Designing an antibody Fv against a bacteriocin immunity protein

The site posed a mixed chemical problem: its helices placed leucine, isoleucine and methionine among charged and amide side chains, next to the end of the chain. A binder had to cover nonpolar surface without stranding the polar groups around it.

The target was a bacteriocin immunity protein from a hydrothermal vent metagenome, possibly a single domain of it: MPTKESVEYEWETLIQRLRNREATTQELQETLALLLKYHAKVPKKLDEKYAELFLLLCNHPNTNKKLIIDFDKALERKNPDSVKAINKALMQGLNARG

The starting Fv was: VH: QVQLVQSGAEVKKPGSSVKVSCKASGYTIEFHFTHWVRQAPGQGLEWIGYILPIKGKTEYNQKFKDKATITADESTNTAYMELSSLRSEDTAVYYCARIKDNSSYWGQGTLVTVSS VL: DIQMTQSPSTLSASVGDRVTITCSASSSISYVHWYQQKPGKAPKLLIYTTSNLQSGVPARFSGSGSGTEFTLTISSLQPDDFATYYCHQQINMLTTFGQGTKVEVK

Predicted structure:
């Protein structure tokens, strides 16, 4: 039986927080910190989950340069073998930004 | 509204250089790819390269790697392309553009004429 | 690197004609975009992602294709359609244009 804390940190729960267009910059930062803590493993090949993550982050109304760059750098540090995949996802997310 | 406004036409001698500016309005260039494309008289479009300022990243068509240098100044929301060692075959209209899958915005073009 | 070859390079046509322009890629790609350019003007996006009309583009324009072969069709050519057309692809922001197809008055 999952605990309330376990359900709160599941991937889909955190992604829904990024899909919330009303999330504040601080709420985005908190969500990204949790993603780095519980879901930091990125495969060498571009993962569809992380491609969506960067799309949501880069296109959120309350995102900014610091949030995007700090998250990218932290994720790359945790995944030295997947830096190419992470950069590709980031560049695709930025290319979708209006 | 998104708009790209380029610097005016240039007439240059062979061996000199030129720097073309591309000022963006309606968006912040820092988060977007700014492309440069040239078109020689009566010819097609040739991609030169892009800059993505947030990452400090540039990419070039191999043909232009030793010819063009693309930069950006986020404080003035302006991209630049410098062409070095100009030759007569560098005579062309040069465009800056924000090119995406479902939208594109182009500057008005800058004619660079290289002649003796 | 992807090479894009358009056919024909020049096409003479009359108002009312059905016009078809082809674009061949050197290897399989997911989609192409189509641009229209008139003399002295920057290119204008007509069709994105193979078959989607850009806002404000007349319904006489259509696009299709997959893999290495793509087409732009103008069902009934109008005076405003005499222009040069380019196919375009972009992979990881690395951009390639076809050499262009000039559609001119017969």
């Amino acid at each position: 039986m999952p605990t309330k804390e376990s359900v709160e940190y599941e991937w889909e729960t955190l992604i829904q927080r990024l899909r919330n267009r009303e999330a504040t910059t601080q709420e985005l930062q908190e969500t990204l910190a949790l993603l780095l803590k519980y879901h930091a493993k990125v495969p060498k090949k571009l993962d569809e989950k992380y491609a969506e993550l960067f799309l949501l982050l880069c296109n959120h109304p309350n995102t900014n340069k610091k949030l995007i760059i700090d998250f990218d750098k932290a994720l790359e540090r945790k995944n030295p073998d997947s830096v190419k995949a992470i950069n590709k996802a980031l560049m695709q997310g930025l290319n979708a930004r209006g | 509204q998104v708009q790209l406004v380029q610097s005016g036409a240039e007439v240059k001698k062979p061996g000199s250089s030129v720097k073309v500016s591309c000022k963006a309005s309606g968006y912040t260039i820092e988060f977007h790819f700014t492309h440069w494309v040239r078109q020689a008289p009566g010819q097609g479009l040739e991609w030169i390269g892009y800059i993505l300022p947030i990452k400090g990243k540039t990419e070039y068509n191999q043909k232009f790697k030793d010819k063009a240098t693309i930069t950006a100044d986020e404080s003035t929301n302006t991209a630049y392309m410098e062409l070095s060692s100009l030759r007569s075959e560098d005579t062309a209209v040069y465009y800056c553009a924000r090119i995406k899958d479902n939208s594109s915005y182009w500057g008005q073009g800058t004619l660079v004429t290289v002649s003796s | 690197d992807i090479q894009m070859t358009q056919s024909p390079s020049t096409l003479s046509a009359s108002v009312g004609d059905r016009v078809t322009i082809t674009c061949s890629a050197s290897s399989s790609i997911s989609y192409v975009h189509w641009y229209q350019q008139k003399p002295g003007k920057a290119p204008k996006l007509l069709i994105y992602t193979t078959s989607n009309l850009q806002s404000g583009v007349p319904a006489r324009f259509s696009g299709s294709g997959s893999g290495t072969e793509f087409t732009l069709t103008i069902s009934s050519l109008q005076p405003d359609d005499f222009a040069t057309y380019y196919c375009h692809q972009q992979i990881n922001m690395l951009t390639t244009f076809g050499q262009g197809t000039k559609v001119e008055v017969k």

All structures and binding effects were computed rather than measured, and may be mistaken. H: and L: mark the binder's heavy and light chains, each numbered sequentially, and target residues carry no prefix. Each candidate was made from the best design so far, the parent sequence.

1. H:Glu30 went to Tyr, H:His32 to Arg and H:Leu52 to Asn. Versus the parent sequence, this candidate was predicted to bind far worse. The original residues had provided a salt bridge to Lys65, contacts with Arg97 and Gly98, and packing against Leu94, respectively. No reliable complex emerged, and no single mutation could be blamed.

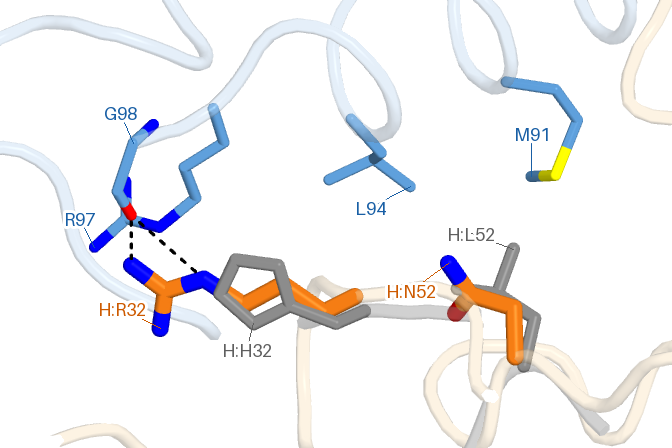
H:His32 to Arg and H:Leu52 to Asn near Met91, Leu94, Arg97 and Gly98, with old side chains gray, new ones orange and target residues blue. Here and below, any dashes link polar atoms that lie close in one sampled model; the text counts only contacts that most of the models share.

2. By the model's reckoning, the H:Tyr50 to Ile variant was a much weaker binder. This CDR-H2 tyrosine had only grazed Met91, yet without it the Fv could not be placed with confidence. Its contacts did not explain the loss; the ring may have supported neighboring loops.

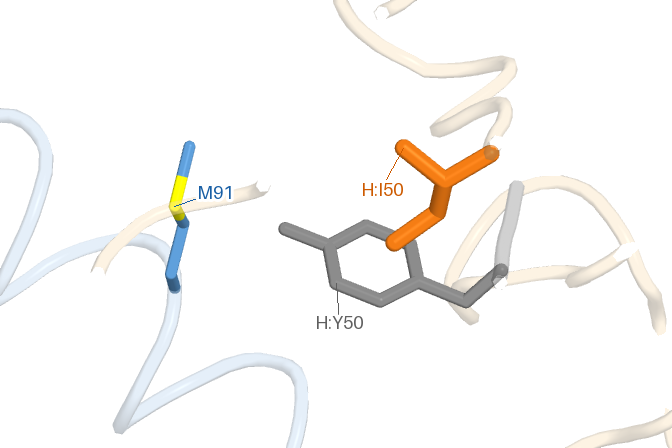
H:Tyr50 to Ile beside Met91.

3. L:Gln90 to His with L:Asn92 to Gln, both in CDR-L3, was expected to disfavor complex formation. The histidine kept a marginal contact with Asn95, while the new glutamine lost a faint one with Lys88. Farther off, H:His32 lost its hydrogen bond to the Gly98 backbone, suggesting an indirect cost.

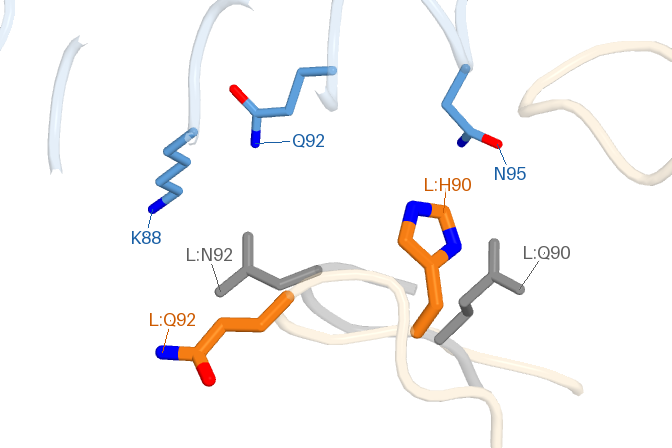
L:Gln90 to His and L:Asn92 to Gln with Lys88, Gln92 and Asn95.

4. With H:Glu30 to Ser and H:Phe31 to Leu applied in CDR-H1, predicted binding was enhanced. Serine gave up the salt bridge to Lys65, but framework H:Glu74 formed one instead. Phenylalanine had lain against Ile68 and Arg97; leucine met Lys65, Leu94 and Arg97. H:Phe33 also reached Leu94 and H:Lys55 paired with Glu76, although H:His32 let go of Gly98. The smaller side chains may have let the Fv settle more closely. Both mutations were carried forward.

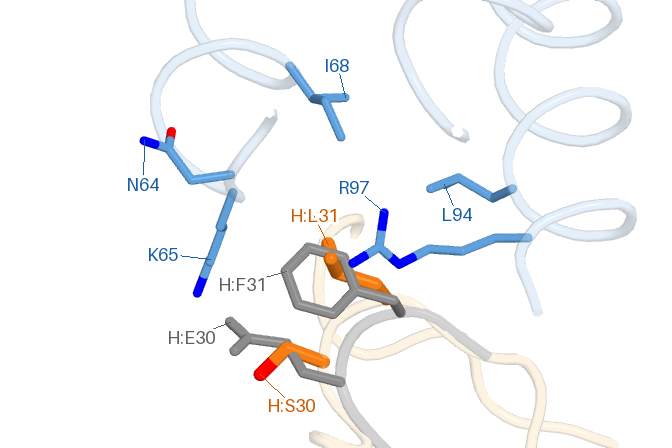
H:Glu30 to Ser and H:Phe31 to Leu among Lys65, Ile68, Leu94 and Arg97.

5. Versus the new parent sequence, H:Leu31 to Gly was computed to bind worse. Leucine's packing shrank to a glancing contact with Leu94. H:His32 and H:Lys100 also lost contacts with Arg97, though H:Asn102 gained one. This lone mutation suggested that the spot needed a side chain to fill it, although glycine may also have loosened the loop.

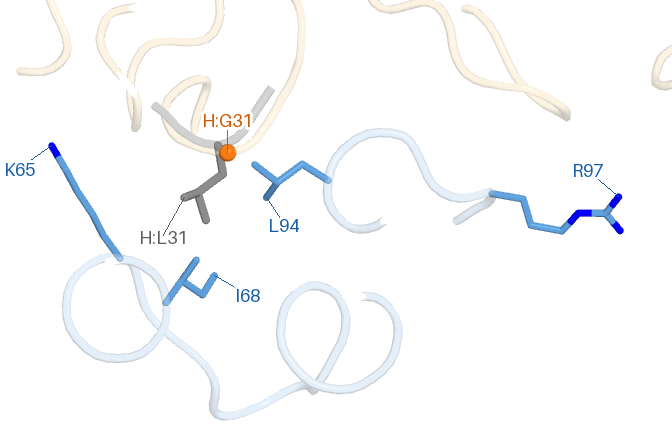
H:Leu31 to Gly facing Lys65, Ile68, Leu94 and Arg97.

6. The model rated the candidate with H:Leu31 to Lys and H:Ile99 to Met a weaker binder. Lysine traded leucine's packing for a hydrogen bond to the Cys58 backbone, and H:His32 came off Arg97. Methionine, like isoleucine, only brushed Asn95. A positive charge plausibly fitted poorly between Lys65 and Arg97, but it was not tested alone.

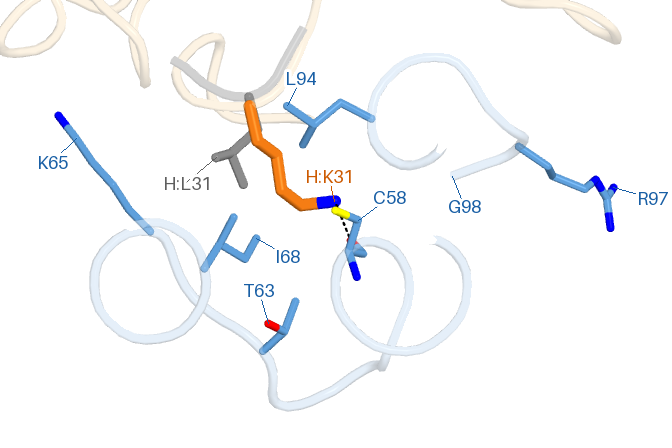
H:Leu31 to Lys with Cys58, Lys65, Leu94 and Arg97.

7. H:Leu31 to Asp with L:Asn92 to Ile was predicted to strongly disfavor complex formation. Aspartate scarcely reached Ile68 and Leu94 and formed no salt bridge despite its basic neighbors. New packing of L:Ile92 on Lys88 and H:Ser30 on Lys65 did not compensate. Removing water from a carboxylate beside nonpolar groups was a possible cost.

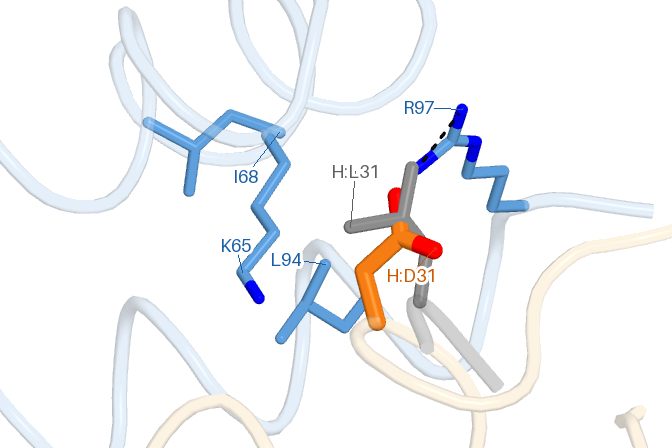
H:Leu31 to Asp amid Lys65, Ile68, Leu94 and Arg97.

8. With H:Leu52 to Glu applied, modelled binding was sharply reduced. This CDR-H2 leucine had rested on Leu94, and the glutamate variant gave no dependable structure. The likely cause was a charge replacing one side of a hydrophobic contact.

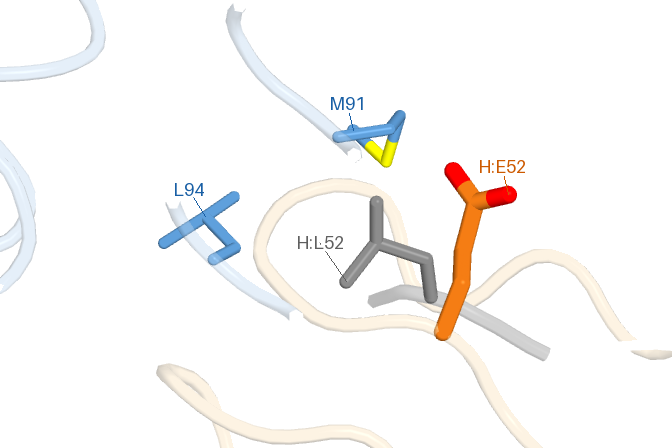
H:Leu52 to Glu beside Met91 and Leu94.

9. Versus the parent sequence, H:Leu31 to Phe with H:Phe33 to Met was predicted to bind much worse. The restored H:Phe31 packed against Asn64, Lys65, Ile68 and Arg97, but missed Leu94. Methionine only skimmed Met91, where the ring had covered Met91, Leu94 and Asn95. Both positions thus lost Leu94, and a flexible chain seemed a poor substitute for a broad aromatic face.

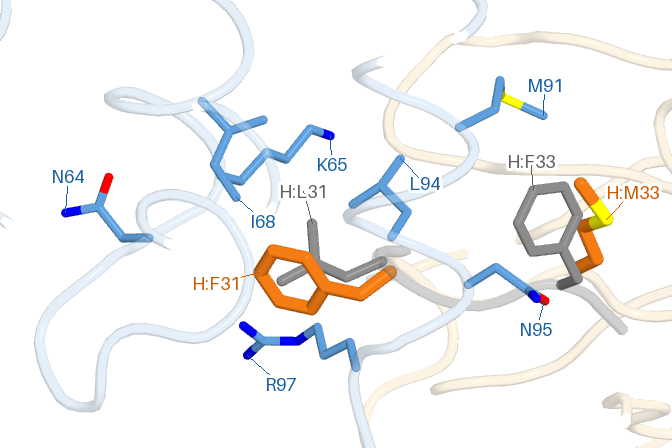
H:Leu31 to Phe and H:Phe33 to Met with Lys65, Ile68, Met91, Leu94 and Asn95.

10. By the model's reckoning, H:Lys100 to Thr in CDR-H3 gave a stronger binder. Lysine had hydrogen-bonded to the backbone of Leu94, Asn95 and Arg97; threonine kept only the packing on Asn95. In exchange, H:Asp101 hydrogen-bonded to Asn95, H:His32 did so to Arg97, and H:Leu31 reached Ile68. A short, neutral residue apparently let its neighbors engage better. The mutation joined the parent sequence.

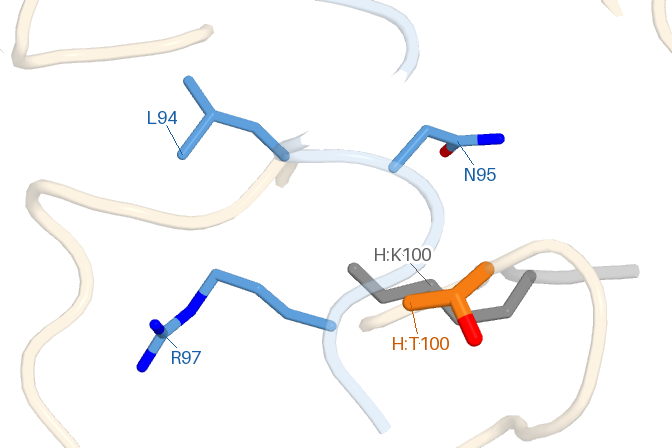
H:Lys100 to Thr next to Leu94, Asn95 and Arg97.

11. H:Ser30 to Glu, H:Thr100 to Lys and L:Met93 to Gly were together expected to heavily disfavor complex formation. Glutamate recovered its salt bridge to Lys65, but lysine made only fleeting contacts and H:Lys55 lost Glu76. Glycine removed the CDR-L3 side chain that had spanned Met91, Gln92 and Asn95. That lost cover probably mattered, though its effect was inseparable from the two reversions.

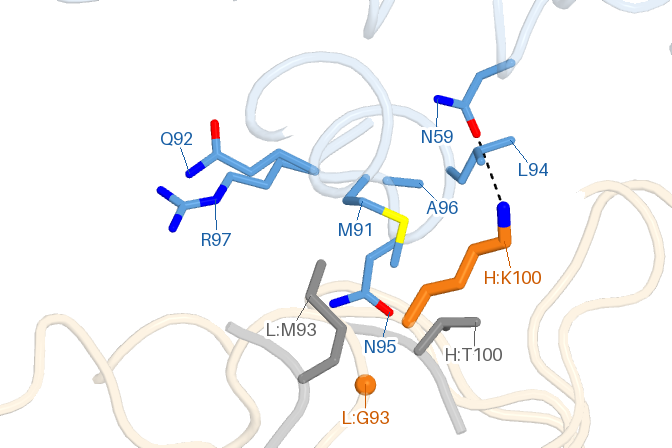
H:Thr100 to Lys and L:Met93 to Gly around Met91, Gln92, Leu94 and Asn95.

12. With H:Phe33 to His, H:Leu52 to Phe and H:Asn102 to Phe applied, computed binding was greatly reduced. The first two positions had both packed on Leu94, while H:Asn102 had no lasting contact. No trustworthy arrangement was found, so added polarity and crowding over Leu94 remained conjectures.

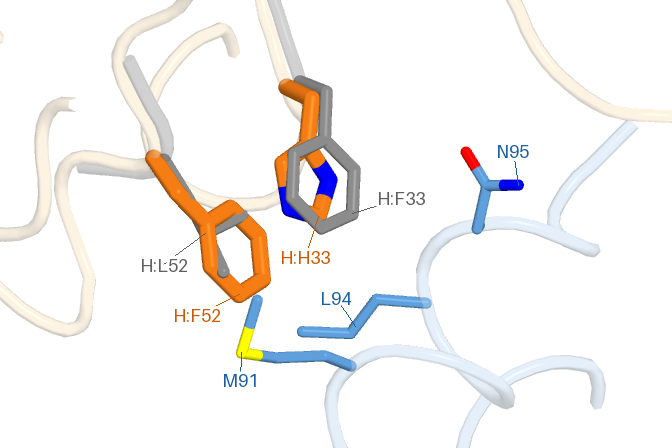
H:Phe33 to His and H:Leu52 to Phe, overlaid on the parent's pose by Met91, Leu94 and Asn95.

13. Versus the parent sequence, the candidate with H:Leu31 to Asn, H:Phe33 to Val and H:Lys57 to Pro was modelled as binding far worse. The replaced residues had together covered much of the nonpolar patch, including Ile68, Met91 and Leu94. The new binding geometry was uncertain; lost packing or a proline-distorted CDR-H2 could have contributed.

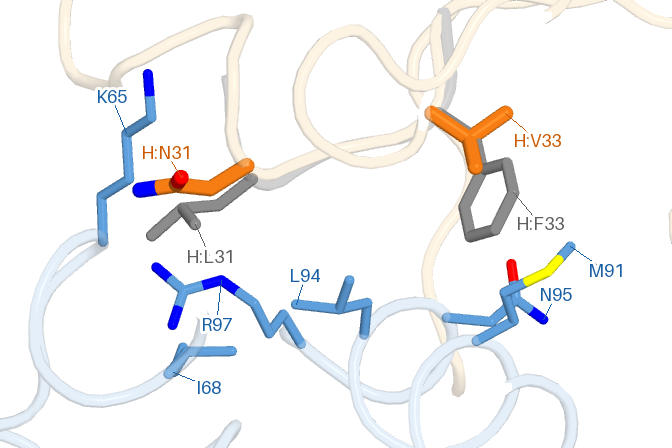
H:Leu31 to Asn and H:Phe33 to Val, superposed on the parent's pose near Ile68, Met91, Leu94 and Arg97.

14. The model judged the variant with H:Ile29 to Phe and L:Met93 to Phe a stronger binder. Neither H:Ile29 nor its replacement held a target contact, and L:Phe93 covered Met91, Gln92 and Asn95 as methionine had. H:Ser30 gained packing on Lys65 and H:Asp101 on Asn95, and H:Thr100 bonded to the Arg97 backbone, while H:Phe33 lost Leu94. Either a more rigid cover on the helix or a reshaped CDR-H1 could have helped. Both mutations were kept.

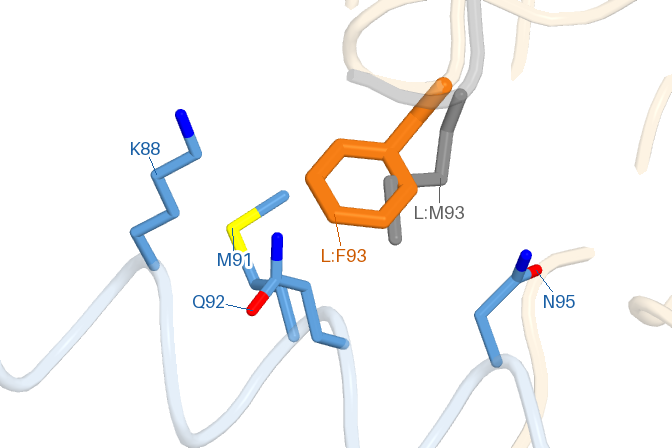
L:Met93 to Phe with Lys88, Met91, Gln92 and Asn95.

15. H:His32 to Asp, H:Asp101 to Lys and L:Gln90 to Ser were jointly predicted to disfavor complex formation. The new aspartate formed a salt bridge with Arg97 in place of histidine's packing and hydrogen bond. H:Lys101 retained only the backbone-to-backbone bond with Asn95, and serine lost the hydrogen bond that L:Gln90 had made to that residue. The ion pair apparently did not repay these losses.

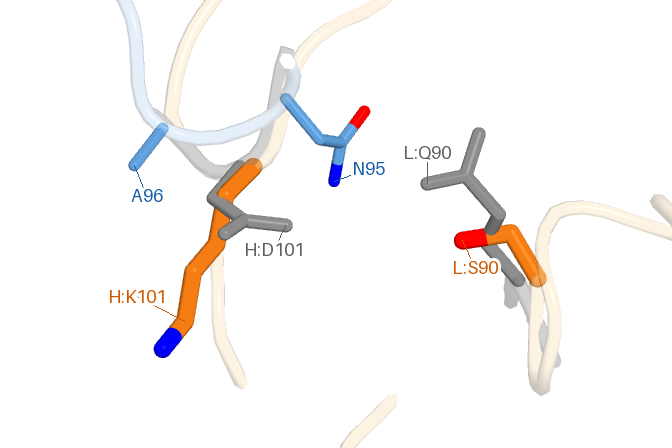
H:Asp101 to Lys and L:Gln90 to Ser near Asn95 and Ala96.

16. With H:His32 to Tyr, H:Thr100 to Ser and L:Ile91 to Lys applied, predicted binding was enhanced. Tyrosine preserved the packing and hydrogen bond with Arg97 and added a bond to the Gly98 backbone, as H:Arg98 lost its own. Serine stopped packing on Arg97 but still bonded to its backbone, and L:Lys91, like isoleucine, made no stable contact. H:Asn102 gained a bond to the Ala96 backbone, while Asn95 lost the L:Gln90 bond and H:Asp101 packing. A better fit to the target's tail was plausible, though no mutation was isolated. All three were retained.

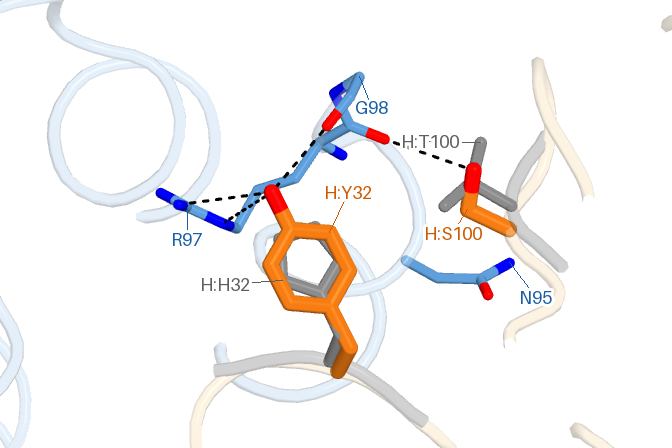
H:His32 to Tyr and H:Thr100 to Ser alongside Asn95, Arg97 and Gly98.

Candidate 16 was the best overall, predicted to bind far better than the start through a confidently modelled interface. It carried H:Phe29, H:Ser30, H:Leu31, H:Tyr32, H:Ser100, L:Lys91 and L:Phe93.

Its sequence was: VH: QVQLVQSGAEVKKPGSSVKVSCKASGYTFSLYFTHWVRQAPGQGLEWIGYILPIKGKTEYNQKFKDKATITADESTNTAYMELSSLRSEDTAVYYCARISDNSSYWGQGTLVTVSS VL: DIQMTQSPSTLSASVGDRVTITCSASSSISYVHWYQQKPGKAPKLLIYTTSNLQSGVPARFSGSGSGTEFTLTISSLQPDDFATYYCHQQKNFLTTFGQGTKVEVK

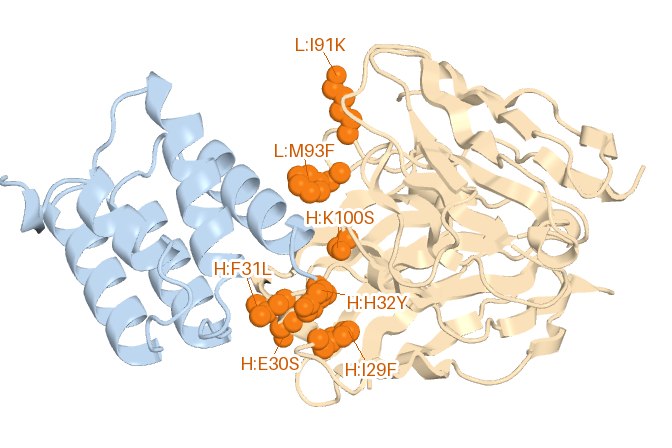
The whole final complex, with the target pale blue, the binder pale orange and side chains that differ from the start as orange spheres.

The predictions favored a fitted nonpolar center: leucines at H:31 and H:52 against Leu94, and phenylalanines at H:33 and L:93 over Met91 and Asn95. Tyrosine was preferred to isoleucine at H:50 despite little direct contact. Along the target's tail, they favored a small hydroxyl residue at H:100, a hydrogen-bonding ring at H:32 against Arg97, and H:Asp101 bonded to Asn95. At the rim, the favored design held Lys65 with H:Ser30 and H:Glu74, and paired H:Lys55 with Asp72 and Glu76, though neither charged binder residue was varied.

Many of these preferences rested on combined mutations. The clearest things to avoid were glycine at H:31, glutamate at H:52 and isoleucine at H:50; polar residues at H:31, replacements for H:Phe33 and glycine at L:93 also appeared only in poorer candidates. A new salt bridge did not rescue predicted binding when packing was lost alongside it.